Engineer: The target is the ATP synthase F1 complex delta/epsilon subunit N-terminal domain-containing protein from Omnitrophica bacterium.

Target sequence: MVNAGRVMRVLILSGREVRYKGEAYQAVLPGLDGEFSVLDFHQPFLYRLRKGIVKIKATEKGRESKVFPLKDGLAGFKGNSLLILS

Starting minibinder: MFLKAIEKAYDKAEKKRKKARKEAKKKGYSPEELDAHLGAILIEFAMKMFELMDKYPDEPVNN

A model of the two together, with the target as the first chain:
């Protein structure tokens, strides 16, 4: 079981502006049916996001999360990459 | 290169959206038909973004 250093790549776009590009241990997304968590090597998906906050935790042991409010959007996961379009 | 590729793909998608809206008005598409066309453009853009993330995994991003 691999413990440390597990991350996925994350890209958050607002239109054509990059709001975040980097690695993350966890993302918490505001789905239509509630918040859900995404970690490394999540199964592929494409989901609509409702108004809310995207929380990005860069490391497993870190206490701070970066937060990104959005009105709506699209989240996709493919090949250990998380894409958020708002 | 990464940022330029995003801008190019976004501009292309924006042109497609404008064309789709113009055609919808011309041909009288229902709101549901227009939404399907716009959704397909969004999905295409998303797939391009995944491609760019794979192509430029470590390229830094300017603010």
């Amino acid at each position: 079981m691999v413990n440390a250093g597990r991350v996925m790549r994350v890209l958050i776009l607002s239109g054509r502006e990059v709001r975040y590009k980097g690695e993350a241990y966890q993302a918490v997304l505001p789905g239509l049916d509630g918040e859900f968590s995404v970690l490394d090597f999540h199964q592929p998906f494409l989901y609509r996001l409702r108004k809310g906050i995207v929380k990005i935790k860069a490391t497993e042991k870190g206490r701070e999360s970066k937060v990104f409010p959005l009105k709506d959007g699209l989240a996709g996961f493919k090949g250990n990459s998380l894409l958020i379009l708002s | 290169m990464f940022l330029k590729a995003i801008e190019k793909a976004y501009d292309k998608a924006e042109k497609k959206r404008k064309k789709a809206r113009k055609e919808a008005k011309k041909k009288g598409y229902s709101p549901e038909e227009l939404d399907a066309h716009l959704g397909a453009i969004l999905i295409e853009f998303a797939m391009k973004m995944f491609e760019l993330m794979d192509k430029y995994p470590d390229e830094p991003v300017n603010n």

Analyst: All structures and binding effects here are computed predictions, with no experimental measurements behind them.

Engineer: What would you expect the binder mutations F2Y and Y10L to do to binding?

Analyst: Weaken it greatly, by the prediction. In the binder's first helix, F2 rests against target L11 and K21, and Y10 against target G15 and R16. The candidate has no reliable bound arrangement. A hydroxyl beside leucine or the loss of a ring at position 10 could be responsible. The starting design remains the running best.

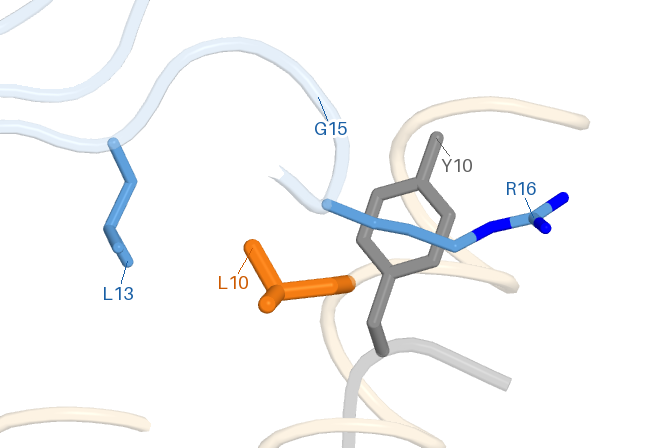
Y10L near target L13, G15 and R16, with the old side chain gray, the new one orange and target residues blue. Throughout, dashed lines are the polar contacts of just the one model drawn; the text counts only contacts that most of the models share.

Engineer: Will the target be bound less tightly after A24G, F45Y and M49I?

Analyst: No, about equally tightly in the model. On the second helix, I49 keeps methionine's hydrophobic contacts with target L13 and L83, while Y45 keeps target L85 but loses L13. Position 24 has no lasting contact either way. Binder E7 gains a salt bridge to target R16, and binder M53 loses target R9 and V10. Nothing carries forward.

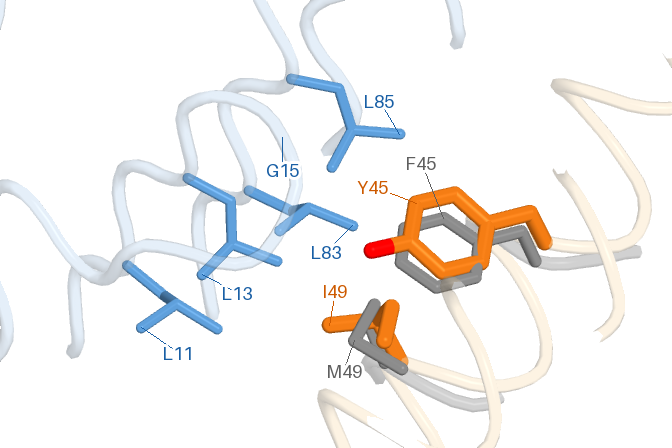
M49I and F45Y with target L11, L13, G15, L83 and L85.

Engineer: Quick sanity check on F2Y with F50A: gain, loss, or wash?

Analyst: A large predicted loss, so both are dropped. Binder F50 covers target G76, F77, K78, S81 and L83, a patch alanine is too small to fill. That may explain why the candidate finds no convincing placement, but F2Y could also contribute.

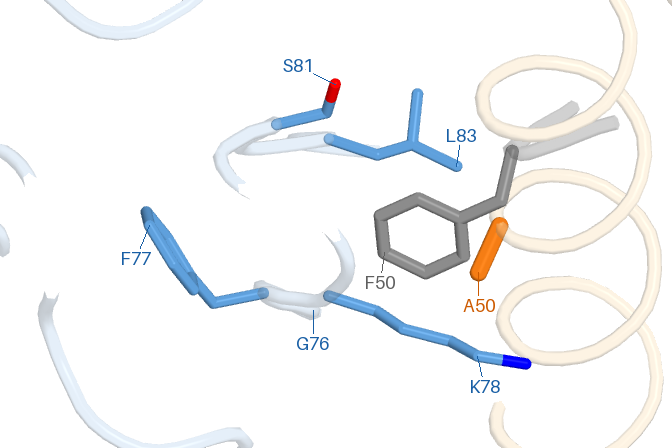
F50A with target G76, F77, K78, S81 and L83.

Engineer: What should F2Y, D58M and E59L do to binding strength, if anything?

Analyst: They are expected to weaken it sharply. Binder F2 lies against target K21, D58 grazes it and E59 makes a backbone hydrogen bond to it. The new contacts are too uncertain to describe. Removing acidic groups near a lysine may hurt, though F2Y is common to every severe loss so far. The running best stands.

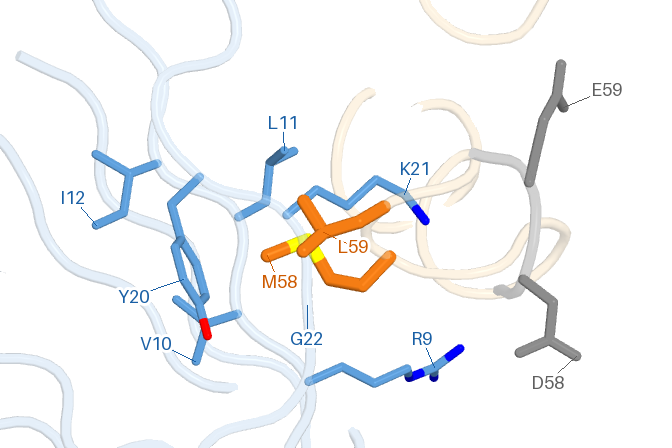
D58M and E59L laid onto the earlier design's pose, with target R9, V10, L11, I12, Y20, K21 and G22.

Engineer: Does the binder hold less tightly with H37K and M47E?

Analyst: No, predicted binding is about the same. Neither position touches the target consistently before or after, which may be why the new charges are tolerated. Binder E7 picks up contact with target R16, and neither mutation is kept.

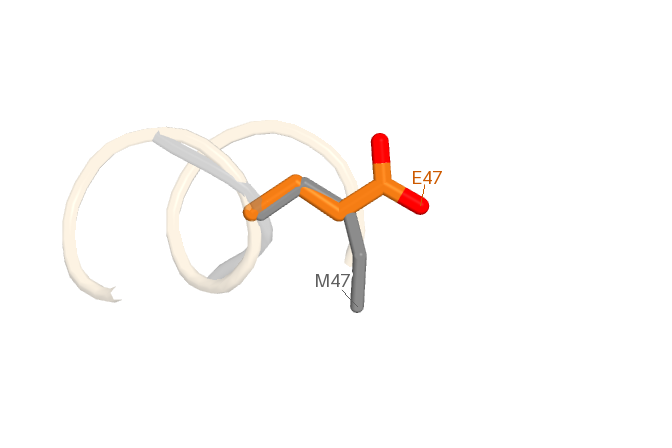
M47E, with no target residue close enough to be drawn.

Engineer: E7Q and P57Y: gain, loss, or wash?

Analyst: A predicted gain, and both enter the running best. Q7 settles against target R16, which glutamate only brushes. Y57 keeps proline's contact with target R9 and its backbone hydrogen bond to K21. It adds packing against target V10 and K21, plus hydrogen bonds to the backbones of V10 and G22, although binder M53 loses target R9 and V10. A ring with a polar tip plausibly suits this mix of side chains and accessible backbone, but neither mutation is tested alone.

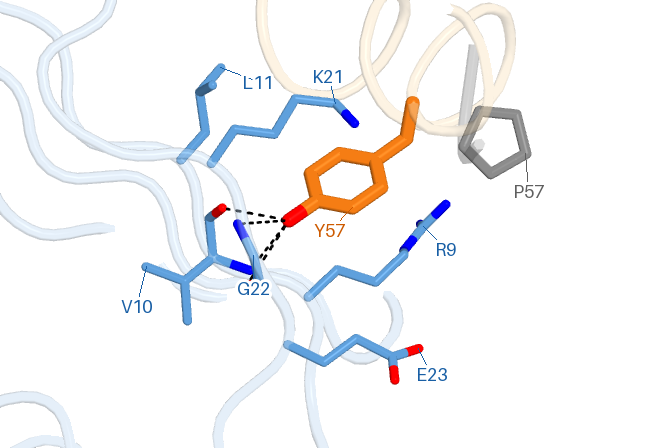
P57Y with target R9, V10, L11, K21, G22 and E23.

Engineer: What do you expect from M53R and E59L on that design?

Analyst: Much weaker predicted binding, so neither stays. Binder M53 nestles against target L11, S81 and L83, whereas E59 now only skims target K21. The candidate has no dependable bound structure. Arginine may be putting a charge into a largely nonpolar patch, though E59L cannot be cleared.

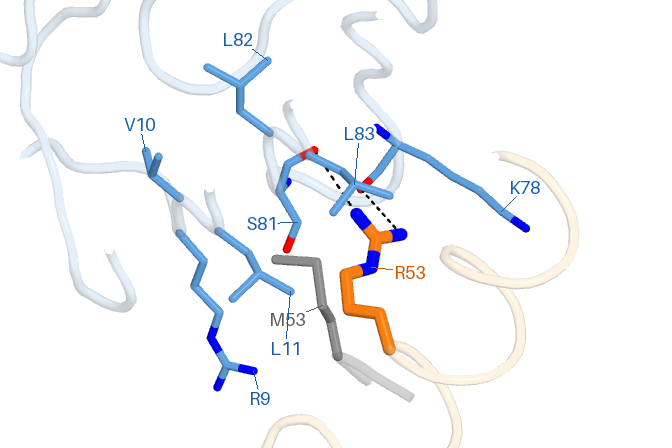
M53R with target R9, V10, L11, K78, S81, L82 and L83.

Engineer: Will the target be held less tightly after Y10R and D11S?

Analyst: Yes, less tightly in the model. S11 loses aspartate's salt bridge to target R16. R10 touches target G15 and hydrogen-bonds to its backbone, but gives up tyrosine's contact with R16. Removing a negative charge and adding a positive one near that arginine is probably unfavorable. Both are discarded.

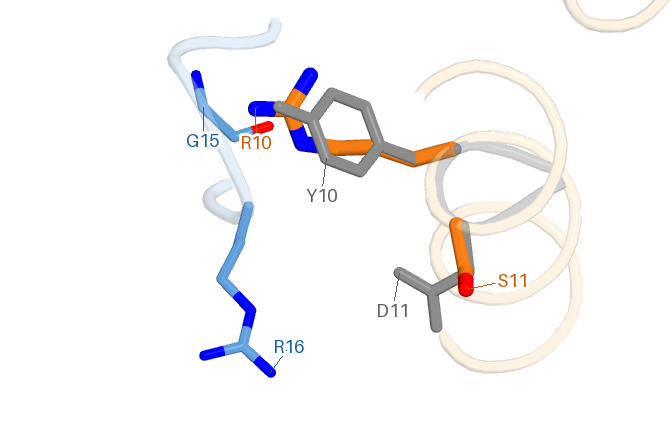
Y10R and D11S with target G15 and R16.

Engineer: Quick check on Q7Y, M49I and V61I: gain, loss, or wash?

Analyst: A computed wash. Y7 still lies against target R16, and I49 against target L13 and L83. In the binder's tail, I61 loses valine's contacts with target V18 and K21, while binder I43 leaves target L46. Those losses show no clear net cost, and the running best is unchanged.

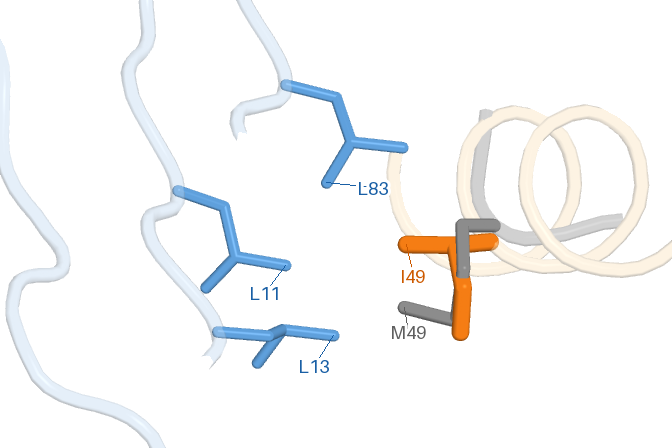
M49I with target L11, L13 and L83.

Engineer: How would you expect L3A and M49W to affect binding?

Analyst: They are predicted to weaken it severely and are not kept. Binder L3 only grazes target R16 and V18, while M49 fits against target L13 and L83. No trustworthy placement emerges afterward. Since methionine and isoleucine both fit at 49, tryptophan may be too bulky, although L3A could also matter.

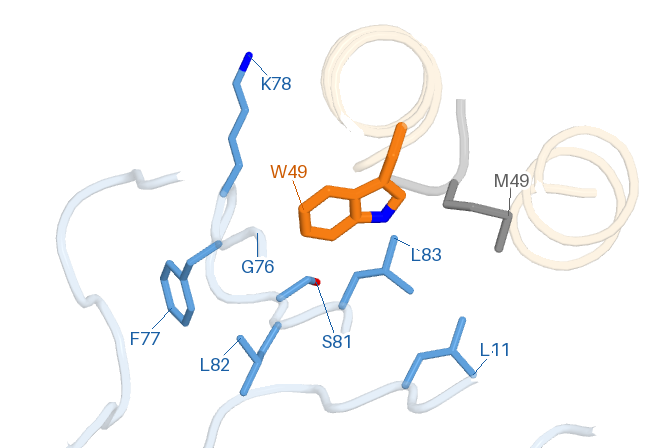
M49W with target L11, G76, F77, K78, S81, L82 and L83.

Engineer: Is the target bound less tightly after M49I, P60W and V61N?

Analyst: No, more tightly by the prediction, and all three carry forward. P60 has no stable contact, but W60 spreads across target R9, V10, L11, K21 and G22. It makes a backbone hydrogen bond with target K21 and bonds to the backbone of G22. I49 retains target L13 and L83, N61 trades target V18 and K21 for a faint touch on E23, and Y57 loses its hydrogen bond to target V10. The broad indole ring offers a plausible explanation, but the gain belongs to the set.

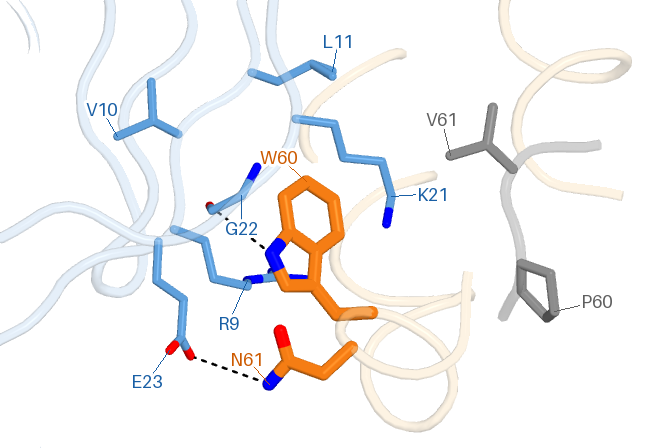
P60W and V61N with target R9, V10, L11, K21, G22 and E23, the old binder laid onto the new pose.

Engineer: D54E with W60E: gain, loss, or wash?

Analyst: A predicted loss. E60 keeps none of tryptophan's contacts. E54 retains aspartate's charge but loses the salt bridge to target R9, suggesting that side-chain length matters. Binder Y57 regains target V10, while binder M53 loses target R9. Neither mutation is adopted.

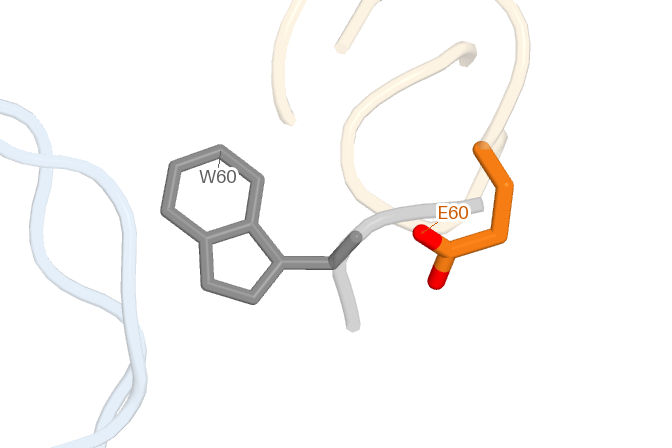
W60E with the old binder laid onto the new pose and no target residue close enough to be drawn.

Engineer: What would E14D, L42I and F45Y do to binding, if anything?

Analyst: Probably nothing, according to the model. Position 14 stays off the interface. I42 only brushes target L74 and L85, where leucine sits snugly, and Y45 keeps target L85 without L13. In possible compensation, binder Q7 gains a hydrogen bond to the backbone of target R16, and binder I43 meets target L46. The running best stays.

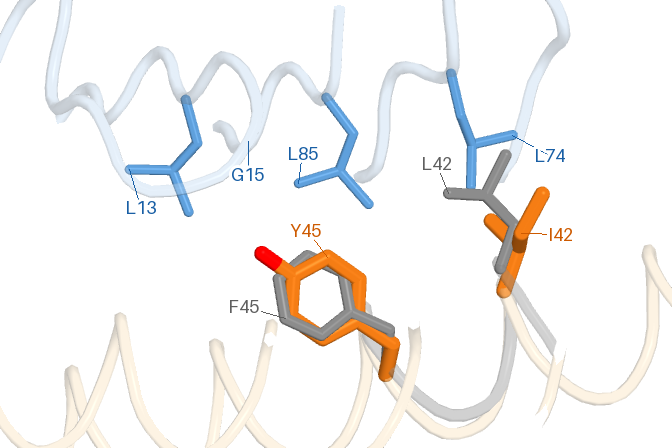
F45Y and L42I with target L13, G15, L74 and L85.

Engineer: Will binding be looser after I43L, Y57W and W60D?

Analyst: Yes, it is predicted to be looser, so none is kept. Position 43 only grazes target L46 either way. W57 reaches target K21 and G22 as well as R9, but D60 loses everything W60 touches, and binder M47 leaves target L46. In this combination, tryptophan at 57 apparently cannot replace the one at 60.

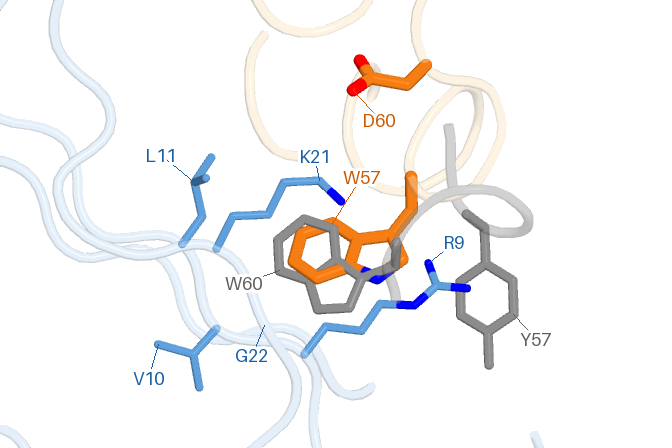
W60D and Y57W with target R9, V10, L11, K21 and G22, the old binder laid onto the new pose.

Engineer: Sanity check on A13Y and F45Y: gain, loss, or wash?

Analyst: A modelled gain, and both join the running best. Position 13 has no persistent target contact with either residue, and Y45 again keeps target L85 while losing L13. Binder Q7 bonds to the backbone of target R16, and binder I43 meets target L46. The same shifts appear in the neutral candidate with E14D, L42I and F45Y, so the contacts do not explain this gain.

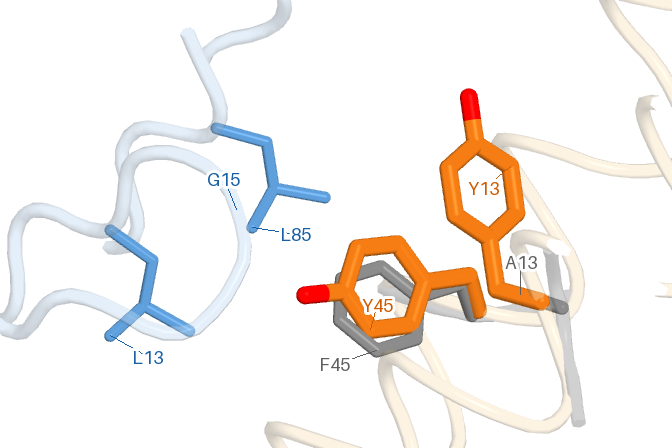
F45Y and A13Y with target L13, G15 and L85.

Engineer: What do you expect F2M, Y10D and W60P to do?

Analyst: Weaken binding greatly, by the prediction. M2 preserves contact with target L11 and K21, but D10 keeps only target R16, losing G15, and P60 abandons the whole tryptophan patch. Earlier designs tolerate proline at 60, so the size of the drop may reflect losing three aromatic side chains together. None carries forward.

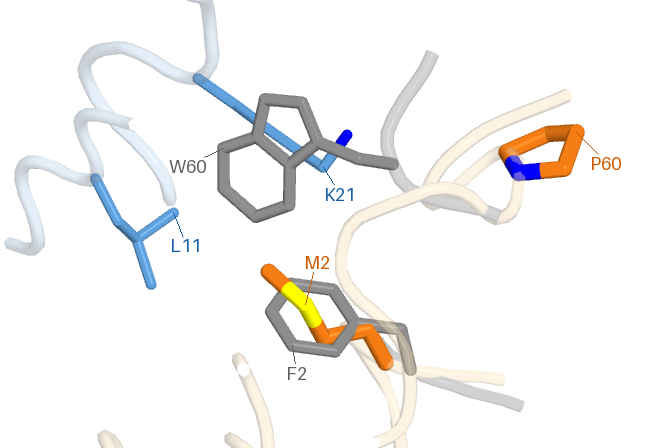
W60P and F2M with target L11 and K21, the old binder laid onto the new pose.

Engineer: Which design is best overall?

Analyst: The one carrying E7Q, A13Y, F45Y, M49I, P57Y, P60W and V61N. It is predicted to bind far better than the start, with a confidently modelled interface.

Its sequence is: MFLKAIQKAYDKYEKKRKKARKEAKKKGYSPEELDAHLGAILIEYAMKIFELMDKYYDEWNNN

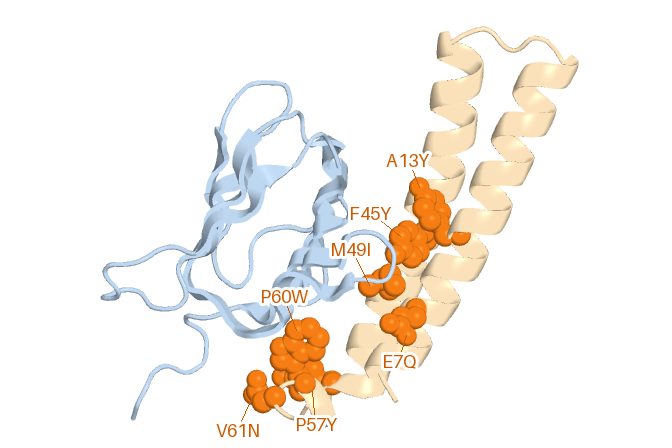
The whole final complex, with the target pale blue, the binder pale orange and side chains that differ from the start as orange spheres.

Engineer: What does this target want from a binder?

Analyst: The predictions favor a hydrophobic helix face laid across the target's strands. Binder L42 meets target L74, binder I43 and M47 meet target L46, and an aromatic ring at 45 meets target L85. Methionine or isoleucine at 49 suits target L13 and L83. Phenylalanine at 50 covers the patch around target G76, and methionine at 53 lies against target L11 and S81.

Beside that core, they favor tyrosine at 57 against target R9 and tryptophan at 60 across target R9 to L11, K21 and G22. On the first helix, F2 meets target L11 and K21, I6 meets target L13, and Q7 and Y10 engage target R16. Binder aspartates 11, 35 and 54 pair with target R16, R48 and R9, respectively.

They disfavor candidates with tyrosine at 2, tryptophan at 49, alanine at 50 or arginine at 53, as well as those that give up W60 or the salt bridges from 11 and 54. Each of these mutations comes with others, so the individual preferences remain inferences.